Mutating a nanobody against an antibiotic biosynthesis monooxygenase

The target, an antibiotic biosynthesis monooxygenase, has this sequence: MVTVGLLATLHAAPGKEDEVASFLAGALPLAQAERGTVACFCFRVDESTFGIFDAFGDADALQAHLDGDIAGALMGHAGQLLAKPPEIRQVQVLAAKLPG

The starting binder is a nanobody with this sequence: QVQLVESGGGLVQAGGSLRLSCAASGYTDSIFYVGWFRQAPGKEREGVAAMFVKSGLTLYADSVKGRFTISRDKGKNTVYLQMDSLKPEDTATYYCAALTLPGGRGGKEHWGQGTQVTVSS

The two are predicted to dock like this:
């Protein structure tokens, strides 16, 4: 059951689009090591726009994720590839269908 | 609740410097992501500089890298934007914004009222 999530929008710098895609694909295993993160999606919206959606069982799990250095370190590396700071929003999950 | 108040804007000639301040009050210990955004007339609001509070990691828009520096004084609950080598294209209303950890509910974005920066050629 997921109830809260983080939605980040990332804007690749011109000429860095494929590098952002590769960075997101390679960074996913680090996010998967976080026990409280129920779901994580790294996705491409268009040529230069990407996103990350993470979902959690409760606010405590989200807080533990935000307290960790992994989110900050991932954003730090992506900052070399991004045209501007990511837009980050916390969302309430109203409904979800998950495997299992 | 968190309240954010910006100050330090003004009129400056190109090549000059300004330092913006964002004073935070209320339940400020819950802030995890804080930054500066700007909006020029007729344009969408854009992120300029941001910081993850716990790690201190900073992020900048390409248009301001090397010229702007975000910093934080935790003791005064104040975030700064040092703006050097200003250009007319930096003219905008600058907003401070913060994301807070949820208090048993969803998180919330908090925005200041903005401070005007005008850079004359």
């Amino acid at each position: 059951m997921v109830t809260v999530g983080l939605l980040a929008t990332l804007h690749a710098a011109p000429g860095k689009e494929d590098e952002v895609a590769s960075f997101l694909a390679g960074a996913l295993p680090l996010a998967q090591a976080e026990r409280g993160t129920v779901a994580c999606f790294c996705f491409r919206v268009d040529e230069s726009t990407f996103g990350i959606f993470d979902a959690f069982g409760d606010a405590d799990a989200l807080q533990a994720h935000l307290d960790g250095d992994i989110a900050g370190a991932l954003m730090g590396h992506a900052g070399q590839l991004l045209a501007k700071p990511p837009e980050i929003r916390q969302v309430q999950v109203l409904a979800a269908k998950l495997p299992g | 609740q968190v309240q954010l108040v910006e100050s330090g804007g003004g009129l400056v000639q190109a090549g000059g410097s300004l330092r913006l301040s964002c004073a935070a009050s209320g339940y400020t210990d819950s802030i995890f992501y804080v930054g500066w955004f700007r909006q020029a007339p007729g344009k969408e609001r854009e992120g300029v500089a941001a910081m993850f509070v716990k790690s201190g990691l900073t992020l900048y828009a390409d248009s301001v890298k090397g010229r702007f520096t975000i910093s934080r004084d935790k003791g005064k609950n104040t975030v700064y934007l040092q703006m050097d080598s200003l250009k007319p294209e930096d003219t905008a209303t600058y907003y401070c914004a913060a994301l807070t950890l949820p208090g048993g509910r969803g998180g919330k974005e908090h925005w200041g009222q903005g401070t005007q920066v005008t850079v004359s050629s």

The target site spans helical residues from A59 to G79, the loop from L82 to P86, and a strand bearing I88, R89 and Q90. Numbering is sequential along each chain rather than by an antibody scheme, and all mutations are in the binder. Every structure and change in binding comes from a prediction model, not a measurement. The starting binder, which the model cannot place reliably on the target, serves as the initial running best.

Introducing F32W and P102A is predicted to lower binding. A larger CDR1 ring and a more flexible CDR3 leave the placement uncertain, so no contacts explain the decline.

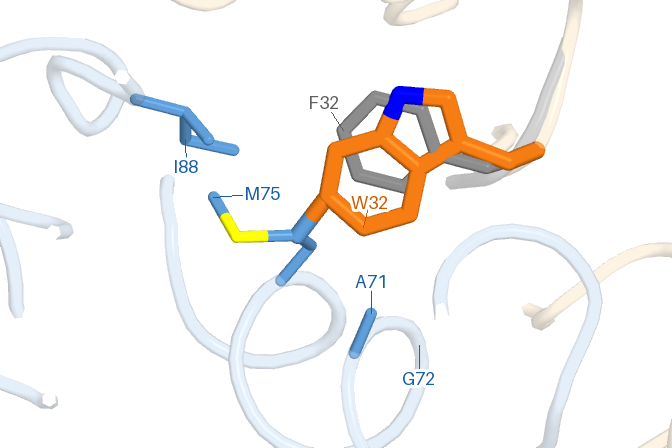
F32W near target M75 and I88, with the old binder overlaid on the new pose (old side chain gray, new orange, target blue). These views use one predicted model apiece and draw its polar contacts as dashes; the description keeps to bonds found in a majority of the models.

The next candidate carries F32I and G106S, and the computed outcome is a decline. It trades the CDR1 ring for a branched chain and restricts a CDR3 glycine, without finding a dependable pose.

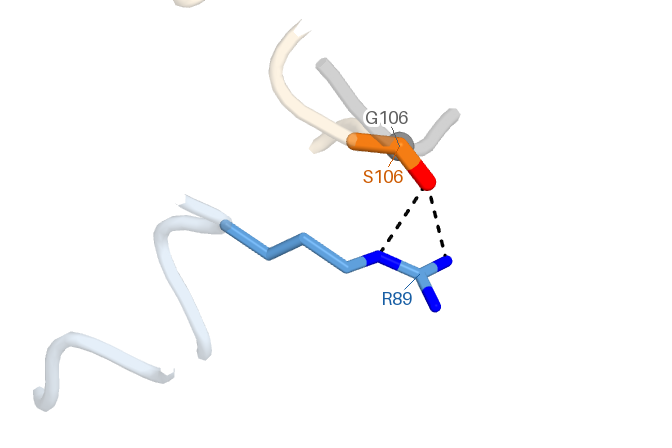
G106S near target R89, with the old binder overlaid on the new pose.

The F52L, L57V variant is modelled as affinity-reducing. Both CDR2 side chains shrink while staying hydrophobic, and the interface remains unresolved.

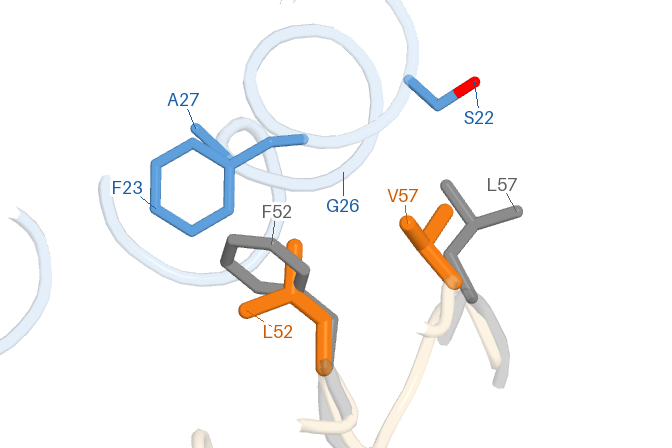
F52L and L57V near target F23 and G26, with the old binder overlaid on the new pose.

With F32V, Y33I and F52L, binding drops, according to the model. Three aromatic rings go at once, but without a trustworthy pose the cost cannot be located.

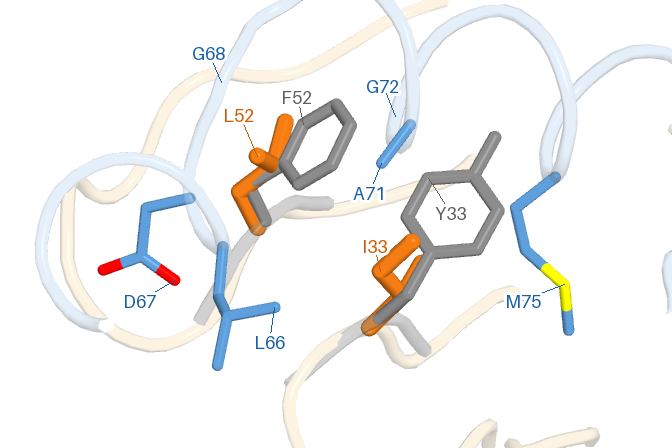
F52L and Y33I near target L66 and M75, with the old binder overlaid on the new pose.

Together, Y33A and G107R push predicted binding downward. CDR1 loses a ring and CDR3 gains a positive charge, neither with an identifiable partner.

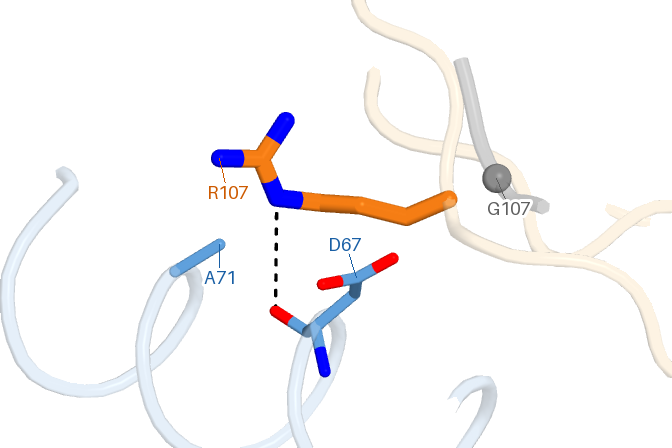
G107R near target D67 and A71, with the old binder overlaid on the new pose.

Introducing L59D and E109Y is expected to weaken binding. A negative charge appears in CDR2 and another leaves CDR3, with the docking still in doubt.

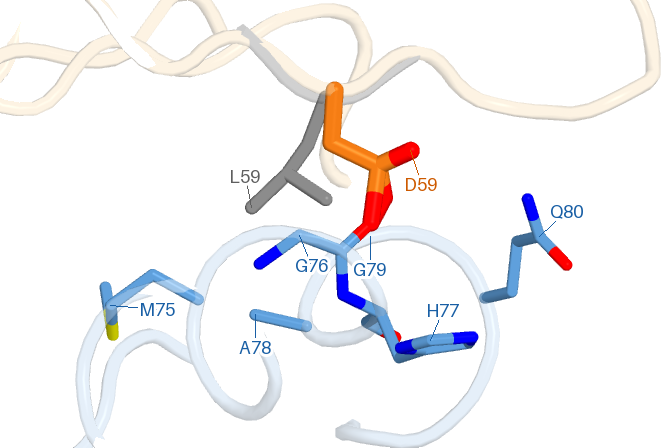
L59D near target M75 and G79, with the old binder overlaid on the new pose.

For Y33W with F52Y, the predicted outcome is a decline. Enlarging these two aromatic side chains does not settle the binder.

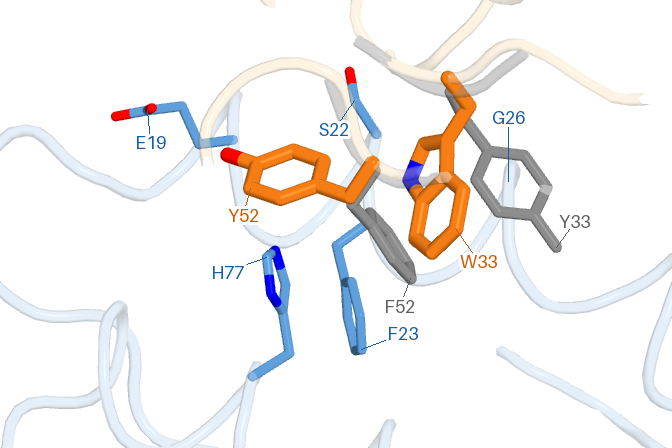
F52Y and Y33W near target F23 and H77, with the old binder overlaid on the new pose.

The P102D, E109I variant reduces computed affinity. It effectively relocates a negative charge within CDR3 and yields no credible contacts.

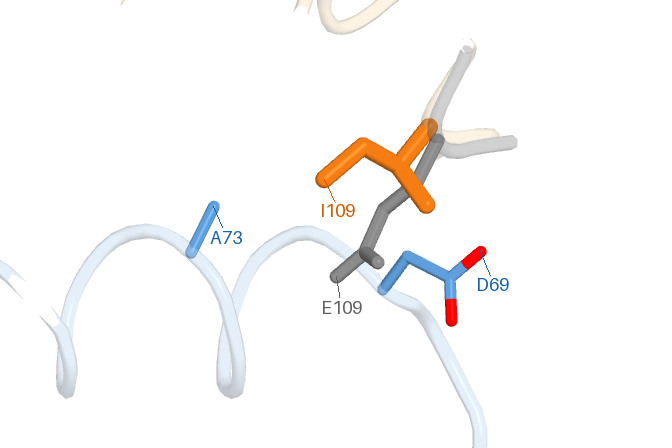
E109I near target D69 and A73, with the old binder overlaid on the new pose.

With L59Y and G107S, modelled binding drops. Each position gains a hydroxyl, but the complex is too uncertain to assign either a hydrogen bond.

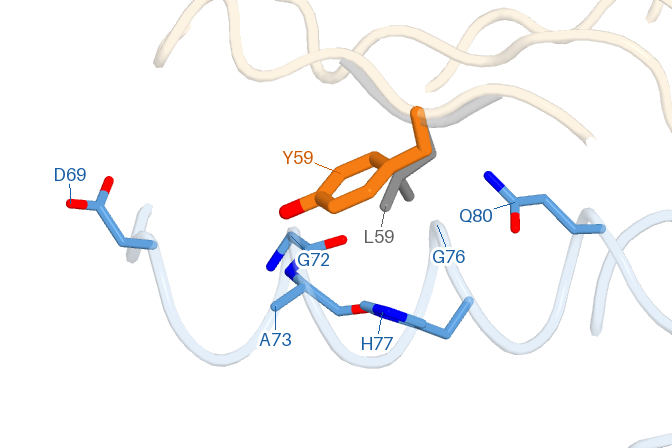
L59Y near target G76 and H77, with the old binder overlaid on the new pose.

F52W and K54R push expected binding downward. CDR2 becomes bulkier at the same charge and remains unplaced, so the starting sequence is still the running best.

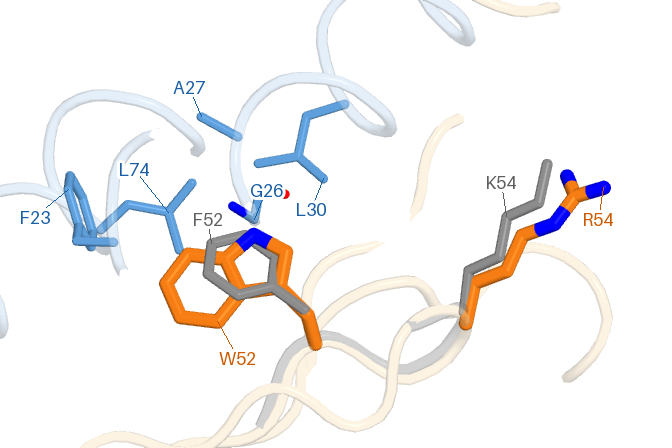
F52W and K54R near target F23 and L30, with the old binder overlaid on the new pose.

Introducing L59F and L101V is predicted to raise binding greatly. A defined interface emerges, with F59 in CDR2 lying against target M75, G79, P85 and P86, and V101 in CDR3 against target Q63. Methionine, glycine and proline offer a nonpolar surface that plausibly suits a flat ring, although the two mutations share the credit. This candidate becomes the running best.

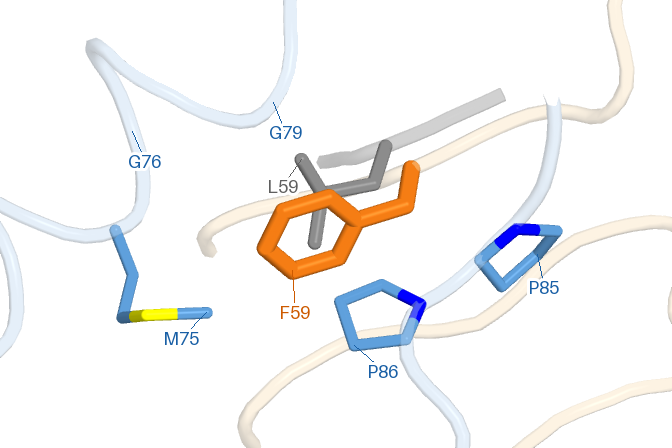
L59F beside target M75, G79, P85 and P86.

The next candidate adds F52Y and P102T, and the computed outcome is a steep decline. Previously F52 rested on target M75 and I88, and P102 on target Q90; now the pose is no longer reliable. The added hydroxyl or the loss of proline's backbone constraint could be responsible, and neither mutation is kept.

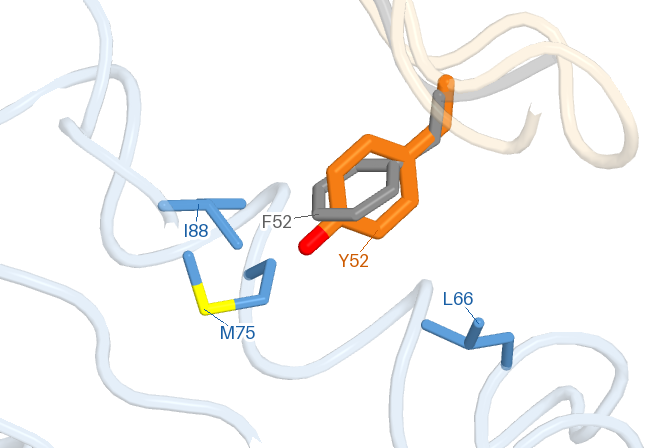
F52Y near target L66, M75 and I88, with the variant overlaid on the earlier pose.

The F52Y, L57A variant is modelled as affinity-enhancing. Y52 retains target M75 and I88 and adds G72. Whereas L57 leaned on target M75 and G76, A57 only grazes G72 and G76. Nearby, binder K54 meets target D69, to which binder S55 hydrogen-bonds through both backbone and side chain. The smaller residue 57 may let CDR2 settle differently against the helix. Tyrosine at 52 is evidently acceptable here, so the preceding decline probably depended on P102T or on retaining L57. Both mutations enter the running best.

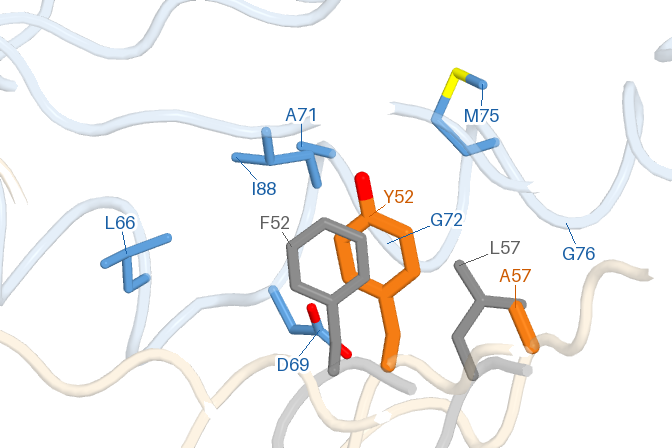
F52Y and L57A beside target D69, G72, M75 and I88.

With F59I and G107L, binding drops sharply in the model. I59 keeps target P85 and P86 and reaches A78, but loses the ring's contacts with M75, G79 and L82. L107 lies against target Q90 and forms a backbone hydrogen bond to it, where glycine hardly reached. Despite further new contacts, binder F32 and Y52 both lose target I88, and binder K54 loses target D67. A branched chain may cover the nonpolar patch less well than a ring, though G107L could also contribute. The running best stands.

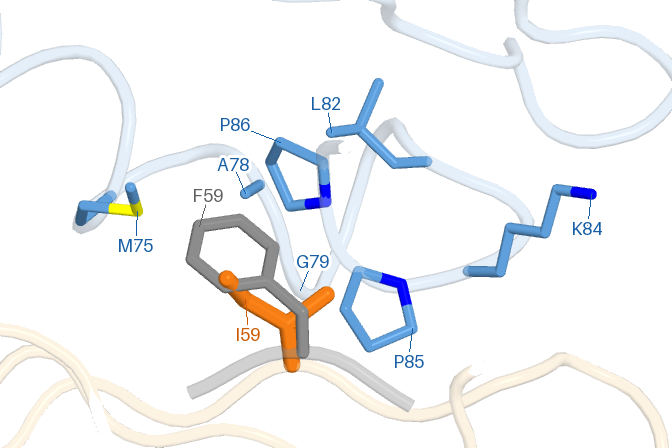
F59I beside target M75, A78, P85 and P86.

S55F, P102A and G107R push predicted binding far downward. Before, S55 hydrogen-bonded to target D69, P102 touched target A59 and G107 brushed target Q90; afterward the binder cannot be placed with confidence. Crowding by F55 or repulsion between R107 and target R89 is conceivable, but untested. All three mutations are dropped.

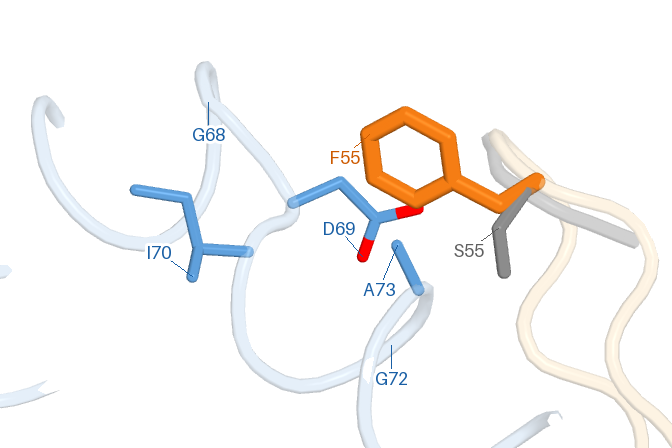
S55F near target D69 and G72, with the variant overlaid on the earlier pose.

Introducing S55T, P102Q and G107D is expected to raise binding. T55 gives up the hydrogen bonds to target D69 and just brushes G72, while D107 has no consistent partner. Q102 exchanges proline's contact with target A59 for a backbone hydrogen bond to target Q90, perhaps helped by a freer backbone. Binder Y52 leaves target G72 and I88 but hydrogen-bonds to the backbone of target L66, binder F59 gains target A78, and binder K54 loses target D69. The D69 contacts thus appear dispensable, though no single mutation explains the gain. All three join the running best.

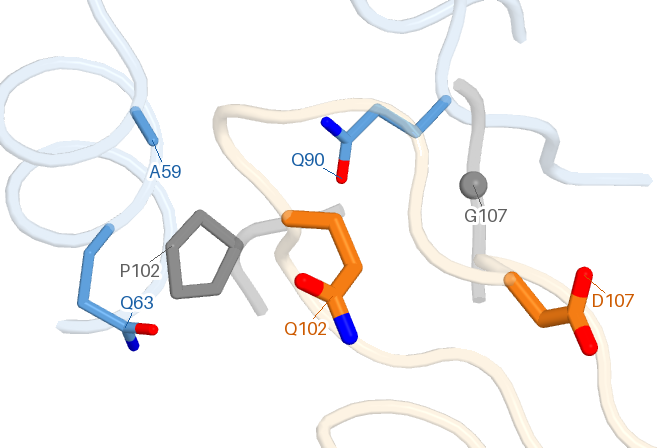
P102Q and G107D with target A59, Q63 and Q90.

For Y33F with G103K, the predicted outcome is essentially no change. F33 preserves the contacts with target P86 and I88 but, lacking a hydroxyl, loses the hydrogen bond to the P86 backbone. G103 scarcely reached target A59, whereas K103 lies along target A59 and Q63 and forms a salt bridge with target D60. Binder K54 also gains a hydrogen bond to the target D67 backbone, and binder V101 meets target Q63. Gains and losses may cancel, or may all matter little. The running best is unchanged.

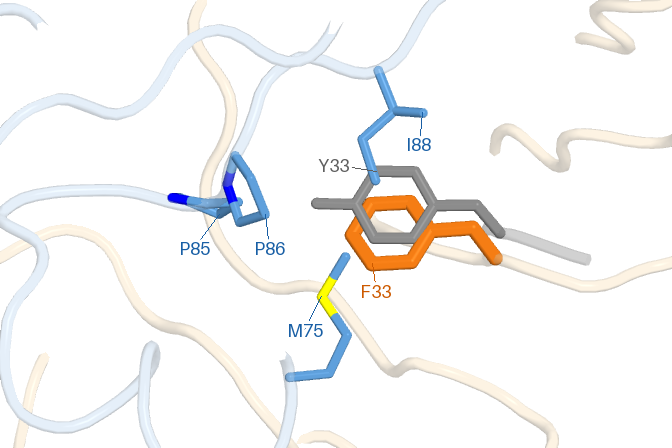
Y33F beside target M75, P85, P86 and I88.

The A57S, F59Y variant strongly reduces computed affinity. The pose shifts, and S57 loses alanine's light contact with target M75 and G76. Y59 touches only target G76, abandoning M75, A78, G79, P85 and P86. Binder A61 leaves target K84, and the bond from binder Q102 to target Q90 disappears. The nonpolar patch may lack room or a partner for the tyrosine hydroxyl, although the serine may share the blame. Neither mutation is retained.

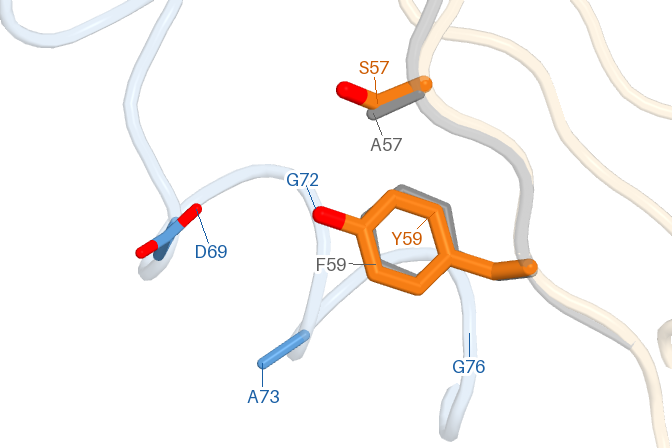
F59Y and A57S near target G72 and G76, with the old binder overlaid on the new pose.

With F59L, V101L and E109T, modelled binding drops steeply. The pose becomes uncertain, taking with it the F59 patch, the contact of V101 with target L62, and the salt bridge from E109 to target R89. Restoring both original leucines reproduces the starting binder's uncertainty, which supports the importance of that pair, though the lost charge confounds the comparison.

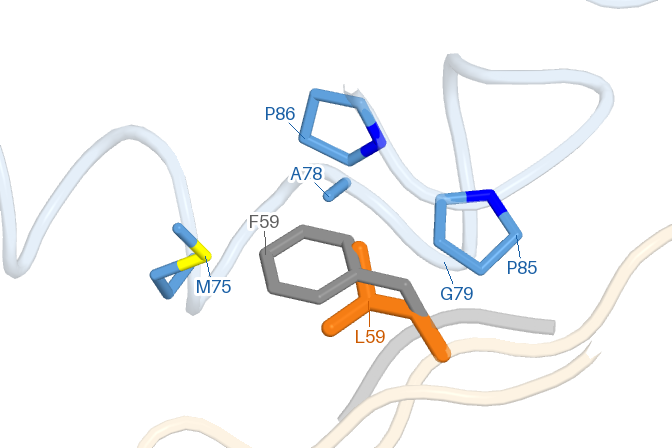
F59L with target M75, A78, G79, P85 and P86.

The best design overall carries F52Y, S55T, L57A, L59F, L101V, P102Q and G107D. It has a confidently modelled interface and is predicted to bind far better than the starting nanobody.

Its sequence is: QVQLVESGGGLVQAGGSLRLSCAASGYTDSIFYVGWFRQAPGKEREGVAAMYVKTGATFYADSVKGRFTISRDKGKNTVYLQMDSLKPEDTATYYCAALTVQGGRGDKEHWGQGTQVTVSS

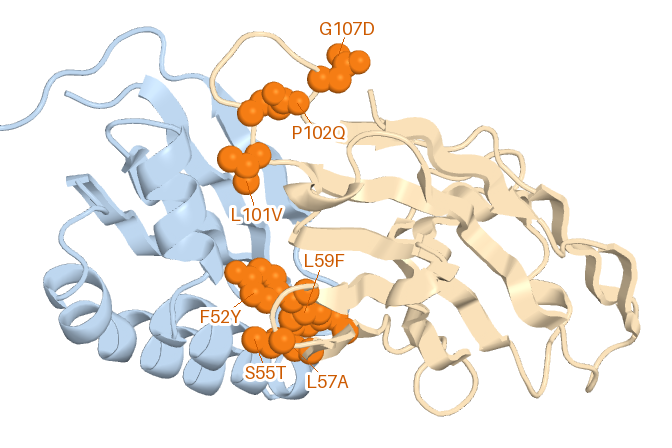
The final complex, with the target pale blue, the binder pale orange and side chains that differ from the start as orange spheres.

The predictions favor a binder that covers the target's nonpolar surface, although no mutation is tested alone. Phenylalanine at binder position 59 spans target M75, A78, G79, P85 and P86, and valine at 101 meets target L62. Aromatic rings at binder positions 32, 33 and 52 cover target L66, M75, P86 and I88, with binder L99 also against I88. The hydroxyl of binder Y52 can reach the target L66 backbone, while that of binder Y33 appears expendable, at least alongside G103K.

Polar contacts border this core. Binder Q102 forms a backbone hydrogen bond with target Q90, binder E109 pairs with target R89, and framework residues D62 and K65 hydrogen-bond to the backbone of target A83 and L82, respectively. The favored combinations have alanine at binder position 57 and a small polar residue at 55. The predictions argue against aliphatic or polar replacements for F59, including tyrosine, and against the combinations that put a bulky residue at 107. Extra contacts at the rim do not by themselves ensure better predicted binding, so the nonpolar core is the part to preserve first.